Side-chain swaps in a minibinder against a PIN domain-containing protein

The target was a PIN domain-containing protein from Maricaulaceae.

Target sequence: MRLLCDTHSYVWYVTEDSSLSPAARAAIDAGDPVVSLATVWEIAIKVGSKNPPIMASVLERIRSKGLADGFALAGIGMEDVVLAGLMPLHHRDPFDRLLIAQAKNGEMPIVSSDRAFDAYGVERIW

Starting minibinder sequence: MTDEEVDRIVRRFKRSKEALARSLRRHGKPTPEEVAEASAARSAYRQAWDDGHVAVIEARERAQ

Predicted complex (target, then binder):
Amino acid sequence: MRLLCDTHSYVWYVTEDSSLSPAARAAIDAGDPVVSLATVWEIAIKVGSKNPPIMASVLERIRSKGLADGFALAGIGMEDVVLAGLMPLHHRDPFDRLLIAQAKNGEMPIVSSDRAFDAYGVERIW
Amino acid sequence: MTDEEVDRIVRRFKRSKEALARSLRRHGKPTPEEVAEASAARSAYRQAWDDGHVAVIEARERAQ
Repeated sequence: MRLLCDTHSYVWYVTEDSSLSPAARAAIDAGDPVVSLATVWEIAIKVGSKNPPIMASVLERIRSKGLADGFALAGIGMEDVVLAGLMPLHHRDPFDRLLIAQAKNGEMPIVSSDRAFDAYGVERIW
Repeated sequence: MTDEEVDRIVRRFKRSKEALARSLRRHGKPTPEEVAEASAARSAYRQAWDDGHVAVIEARERAQ
């Protein structure tokens, strides 16, 4: 089963951070995890702002080794950006709205600790 | 690392995922033994990936 990881879930997974819930880690390990180009873009933004410092090492690993641990990279389609732009503003973060749009269009649950995603009717794993 | 060793790593990783998926469906959670095996299988997979076996890994996964 494909599942889309939000930015925090991806970073916590690849850095072995205990902030990732056991249920989320088990779902990623059992499934076919996907990370969006939107997440890669958000990580790059955080590197530019130098906060938090871990983002630089995460980005360098992506650039030098690609995605590991069985992750697939999801590109961003026209229908993703259009849906993200038209959806209700229950969640104000445009990166998160784009992830929600990708999850809906891709018919994937999303791995996220953020309950605000529930307002959009996507299945959330945490 | 040989192609045969890469094949074994990819198969182990896939089997560990299938075992976790089965236990999540049947019991709602994995066993501690399944968690440990998934962790070990993932570590081996990540090491093979980092050692530059990406093209072989991707080809093996497509063949499965």

All structures and outcomes described here came from computational prediction, and none was measured in an experiment.

(1) The first step combined p.Lys17Glu, p.Ala21Asp and p.Asp50Glu in the binder and was computed to be strongly unfavorable. In helix 1, Lys17 had hydrogen-bonded to the backbone of target Ile28, Asp29 and Gly31, while Ala21 had grazed target Ala30. Asp50, in helix 2, had formed a salt bridge with target Arg61 and a backbone hydrogen bond to target Lys65. The variant could not be placed reliably. Added negative charge near target Asp29 may have contributed, although no swap was isolated.

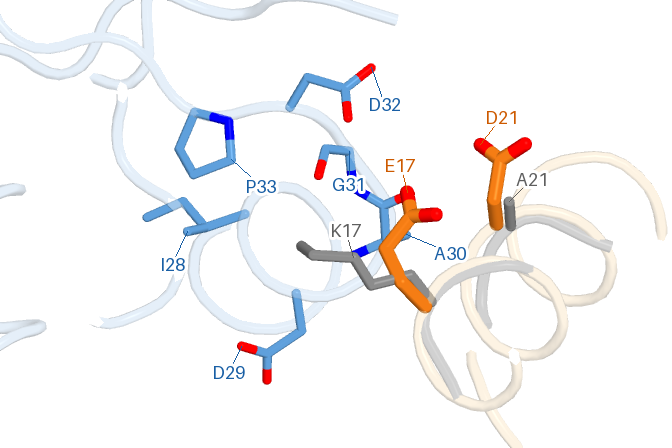
Binder p.Lys17Glu and p.Ala21Asp near target Ile28 to Pro33, with old side chains gray, new ones orange and target residues blue. Here and below, any dashes link polar atoms that lie close in one sampled model; the text counts only contacts that most of the models share.

(2) Together, p.Ala21Ser, p.Arg42Phe and p.Arg46Lys were computed to be highly unfavorable against the starting design, which remained the parent sequence. Both arginines lay in helix 2 and had formed salt bridges, Arg42 with target Glu16 and Asp29, and Arg46 with target Glu16 and Asp69. No dependable complex emerged. Phenylalanine cannot pair with acidic groups as arginine does, making it a plausible but unproven cause.

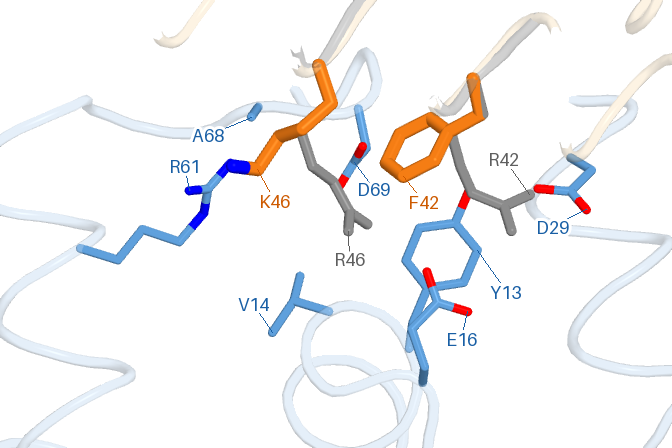
Binder p.Arg42Phe and p.Arg46Lys with target Tyr13, Glu16, Asp29, Arg61 and Asp69.

(3) The single swap p.Leu20Ile was computed to be unfavorable by a wide margin. Leu20, in helix 1, had rested against target Asp29 and Ala30, whereas the variant had no well-defined position on the target. Isoleucine is similarly hydrophobic but branches closer to the backbone, and the contacts did not explain why this mattered so much in this parent sequence.

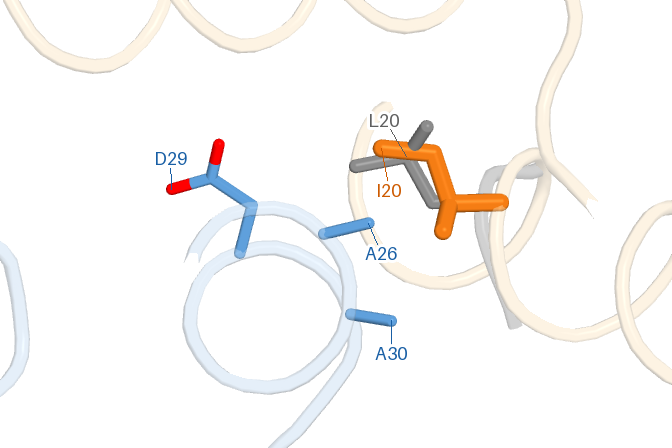
Binder p.Leu20Ile beside target Ala26, Asp29 and Ala30.

(4) For p.Lys17Ile, the computed effect was strongly unfavorable. The lysine amino group can donate hydrogen bonds to backbone carbonyls, here where a target helix ends in the loop at Gly31. Isoleucine has no such donor, which may explain why no reliable interface was predicted.

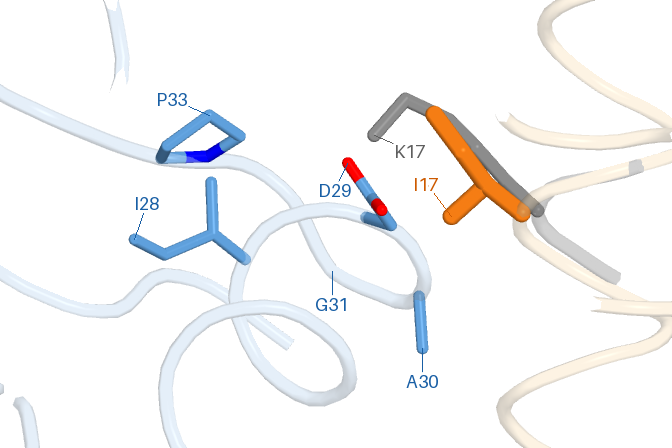
Binder p.Lys17Ile near target Ile28, Asp29 and Gly31.

(5) The combination of p.Glu18Arg, p.Arg46Asn and p.Glu58Arg was computed to be favorable, and all three swaps entered the parent sequence. Binder Arg46 had paired with target Glu16 and Asp69 but lay close to the like-charged target Arg61. Asn46 instead lay against target Asp69 and hydrogen-bonded to its side chain and backbone, while binder Arg42 exchanged its salt bridge with target Asp29 for one with Asp69. Binder positions 18 (helix 1) and 58 (helix 3) made no persistent contact before or after. A neutral amide may have relieved repulsion, but the other two charge changes could also have contributed.

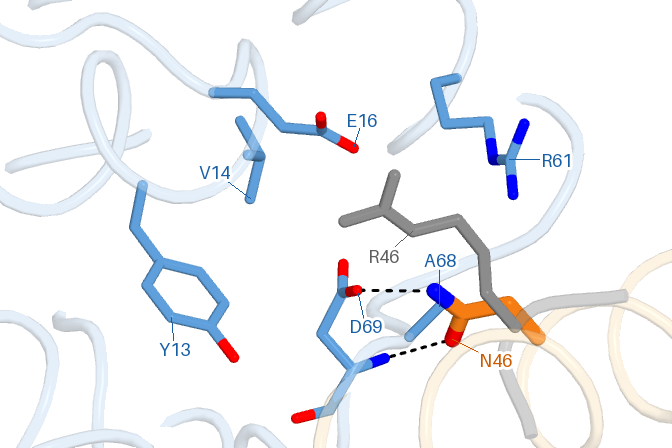
Binder p.Arg46Asn with target Glu16, Arg61 and Asp69.

(6) A step comprising p.Ala38Asn, p.Asn46Arg and p.Ala55Val was computed to be unfavorable and was discarded. Arg46 recovered its salt bridges, along with its proximity to target Arg61. Asn38, in helix 2, newly brushed target Asp29, and position 55, in helix 3, stayed out of contact. Binder Arg42 switched its salt bridge from target Asp69 back to Asp29 and lost its packing against Tyr13, while binder Phe13 lost contact with target Gly70. This was consistent with a preference for Asn46, without isolating it.

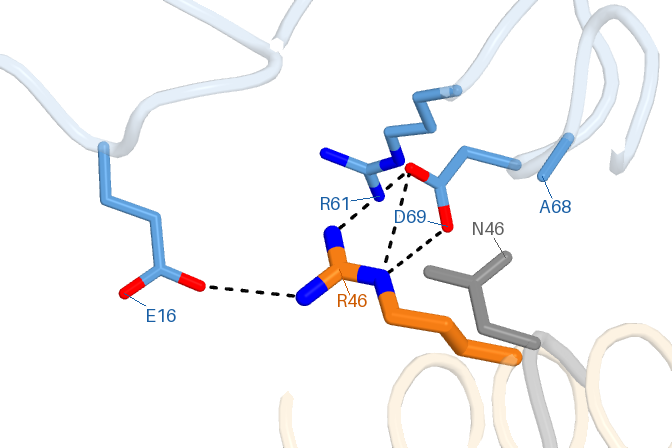
Binder p.Asn46Arg among target Glu16, Arg61, Ala68 and Asp69.

(7) On its own, p.Arg42Leu was computed to be severely unfavorable. Arg42 had formed salt bridges with target Glu16 and Asp69 and a hydrogen bond to target Tyr13, and had packed against Tyr13 and Asp69. With leucine, no credible binding arrangement remained. The polar interactions therefore seemed to outweigh any repulsion from nearby target Arg25.

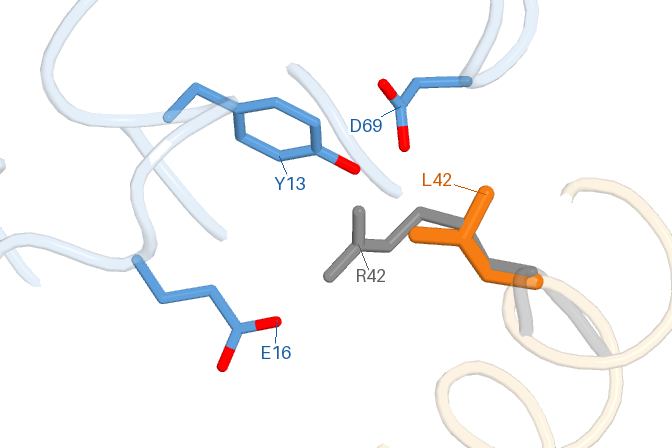
Binder p.Arg42Leu with target Tyr13, Glu16 and Asp69.

(8) The swap p.Lys17Val gave a strongly unfavorable computed result, and the binder's placement became uncertain. Valine is short and nonpolar, so it presumably could not replace the hydrogen bonds from lysine to the target backbone.

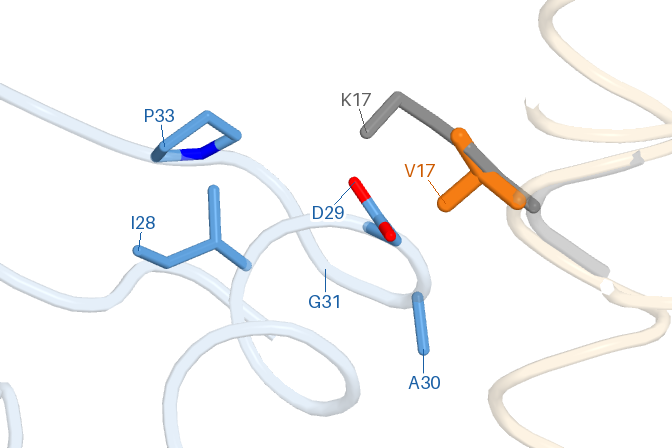
Binder p.Lys17Val beside target Ile28, Asp29 and Gly31.

(9) When p.Lys17Tyr, p.Tyr45Trp and p.Asn46Ile were introduced together, the outcome was computed to be very unfavorable. They removed the amino group of Lys17 and the amide of Asn46, and enlarged the helix 2 ring that had lain against target Asp69 and Gly70. No trustworthy complex was obtained, and the effects of lost hydrogen bonds and added bulk could not be separated.

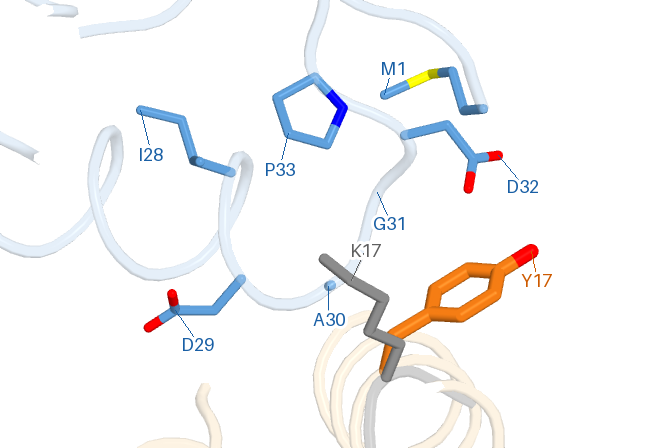
Binder p.Lys17Tyr near target Met1 and Ile28 to Pro33.

(10) The next swap, p.Lys17Met, was computed to be highly unfavorable, leaving the interface unresolved. Methionine approximates the length and flexibility of lysine but lacks its charged tip. Taken with isoleucine and valine, it suggested that the target backbone here called for a hydrogen-bond donor, probably a positive one, and that reach alone was insufficient.

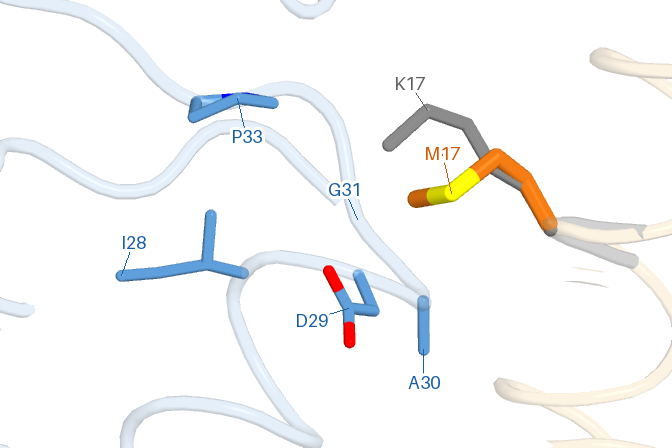
Binder p.Lys17Met with target Ile28, Asp29 and Gly31.

(11) With p.Ala21Pro, the design was computed to be strongly unfavorable relative to the parent sequence. Alanine had made only marginal contact with target Ala30, yet the variant had no reliable placement. Proline lacks a backbone amide hydrogen and may have distorted helix 1, which also carried Lys17 and Leu20.

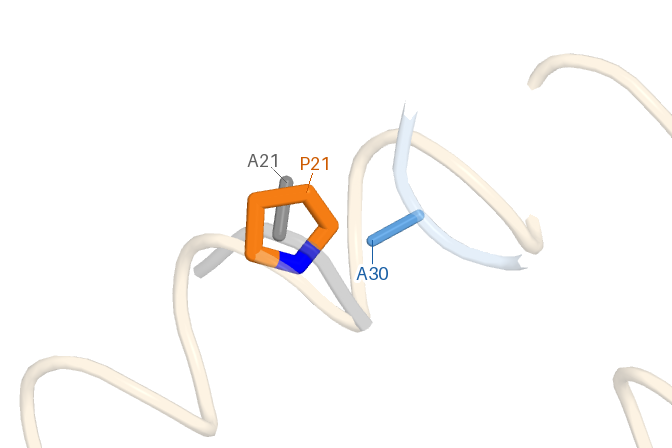
Binder p.Ala21Pro beside target Ala30.

(12) The swap p.Leu20Ile, now made in the parent sequence from step 5, was computed to be favorable and was retained. Isoleucine lay against target Asp29 and Ala30 just as leucine had, so the contacts did not account for the gain. The contrast with step 3 indicated that the effect depended on the background, which now included Arg18, Asn46 and Arg58.

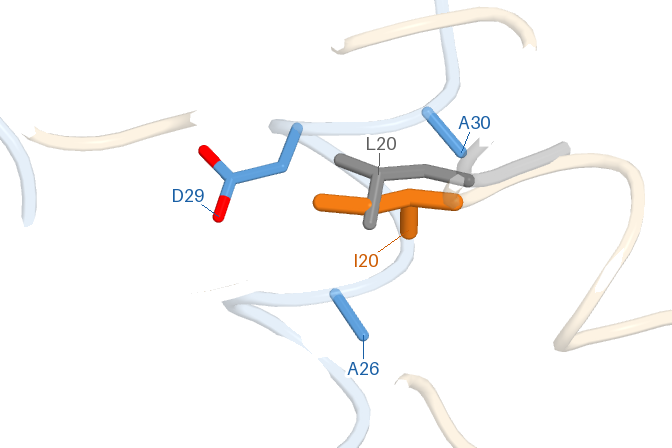
Binder p.Leu20Ile with target Ala26, Asp29 and Ala30.

(13) Jointly, p.Leu24Gln, p.Arg42Asn and p.Asn46Phe were computed to be severely unfavorable. Leu24, in helix 1, had made a hydrophobic contact with target Ala26, and binder Arg42 and Asn46 had both engaged target Asp69. The variant yielded no convincing complex. Each swap plausibly mismatched its surroundings, but their individual shares remained unknown.

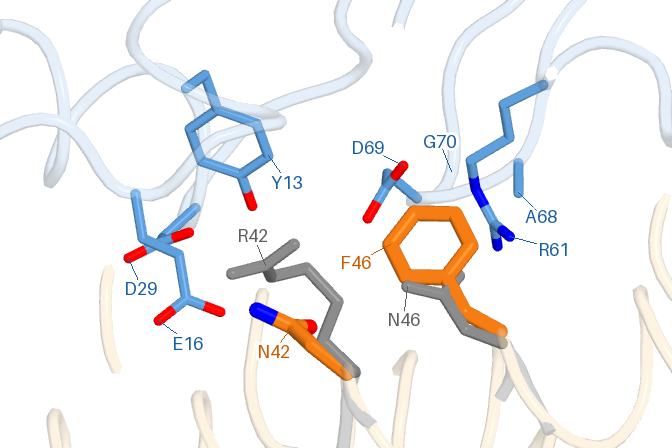
Binder p.Asn46Phe and p.Arg42Asn near target Tyr13, Glu16, Arg61 and Asp69.

(14) Tested alone, p.Arg42Asn was computed to be unfavorable by a large margin, with no settled binding geometry. Asparagine can form hydrogen bonds but is short and neutral. As with leucine, the likely deficit was a long, positive side chain spanning target Glu16 and Asp69.

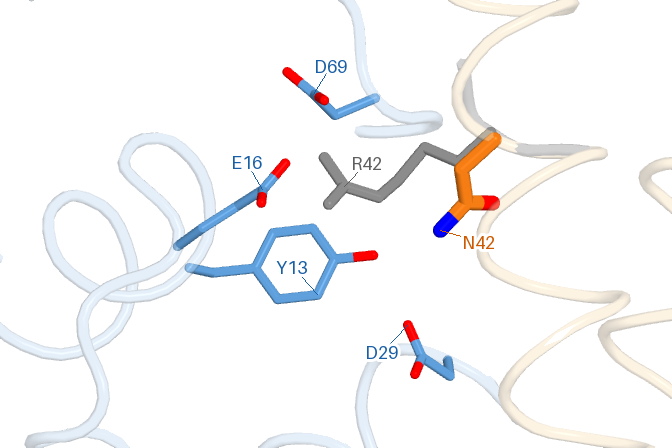
Binder p.Arg42Asn with target Tyr13, Glu16, Asp29 and Asp69.

(15) The computed outcome of p.Ala21Asn was unfavorable, so alanine was kept. Both residues only grazed target Ala30, leaving the difference unexplained by contacts. Asparagine suits a helix less well than alanine does, a possible cause that would also fit the larger penalty for proline.

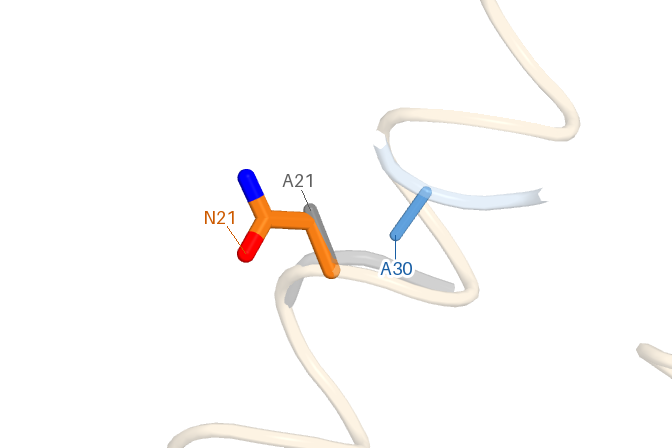
Binder p.Ala21Asn next to target Ala30.

(16) In helix 1, p.Lys14Tyr was computed to be favorable and joined the parent sequence. Neither lysine nor tyrosine made a lasting contact with the target. Elsewhere, binder Arg58 gained a hydrogen bond to the backbone of target Phe71. The benefit may thus have been indirect, perhaps through a small adjustment of the binder's helices.

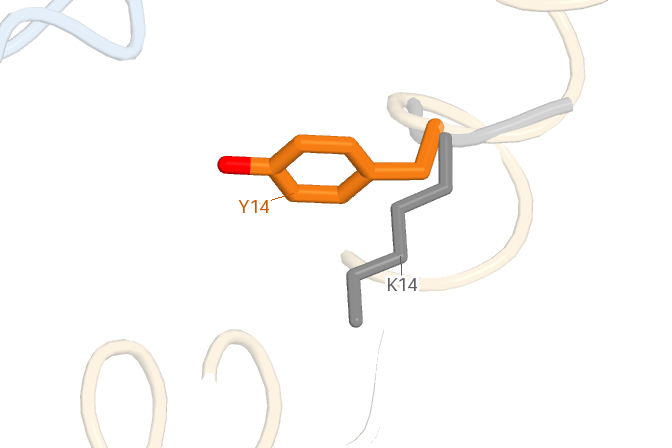
Binder p.Lys14Tyr, with no target residue near enough to be drawn.

(17) The swaps p.Phe13Leu, p.Arg42Ile and p.Asp50Asn were together computed to be strongly unfavorable. Phe13, in helix 1, had rested on target Gly70, and Asp50 had made a backbone hydrogen bond to target Lys65. The variant could not be positioned with confidence. Losing the Arg42 salt bridges may have been sufficient, given steps 7 and 14, so little could be inferred about the other swaps.

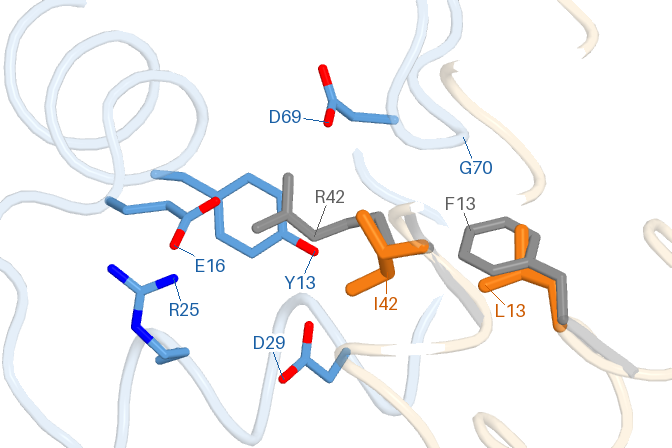
Binder p.Arg42Ile and p.Phe13Leu with target Tyr13, Glu16, Asp69 and Gly70.

The best design was that of step 16, carrying p.Lys14Tyr, p.Glu18Arg, p.Leu20Ile, p.Arg46Asn and p.Glu58Arg. It was computed to be far more favorable than the start, with a confidently predicted interface.

Final sequence: MTDEEVDRIVRRFYRSKRAIARSLRRHGKPTPEEVAEASAARSAYNQAWDDGHVAVIRARERAQ

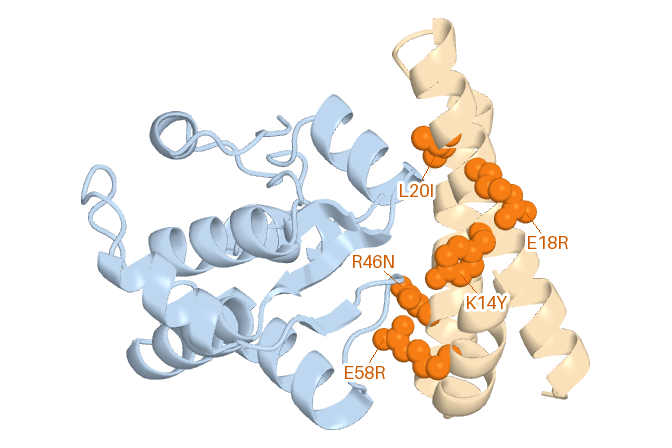
The whole final complex, with the target pale blue, the binder pale orange and side chains differing from the start as orange spheres.

Overall, the predictions favored two long, positive binder side chains: Lys17, for the backbone of target Ile28, Asp29 and Gly31, and Arg42, for target Tyr13, Glu16 and Asp69. At binder position 46 they appeared to prefer a neutral amide bonded to target Asp69 over an arginine near target Arg61, although this was never tested alone.

Around these polar contacts, the favored design placed hydrophobic Ile20 against target Asp29 and Ala30, and Leu24 and Pro30 against target Ala26. Its aromatic Phe13, Tyr45 and Trp49 covered the target loop from Leu67 to Gly70, with Trp49, Asp50 and Arg58 adding hydrogen bonds. Of these supporting positions, only 20 was varied alone, and its preference depended on context. The predictions also favored binder Tyr14 outside the interface and helix-forming Ala21 at its edge. They argued against nonpolar residues at position 17, shorter neutral residues at 42, and proline or asparagine at 21.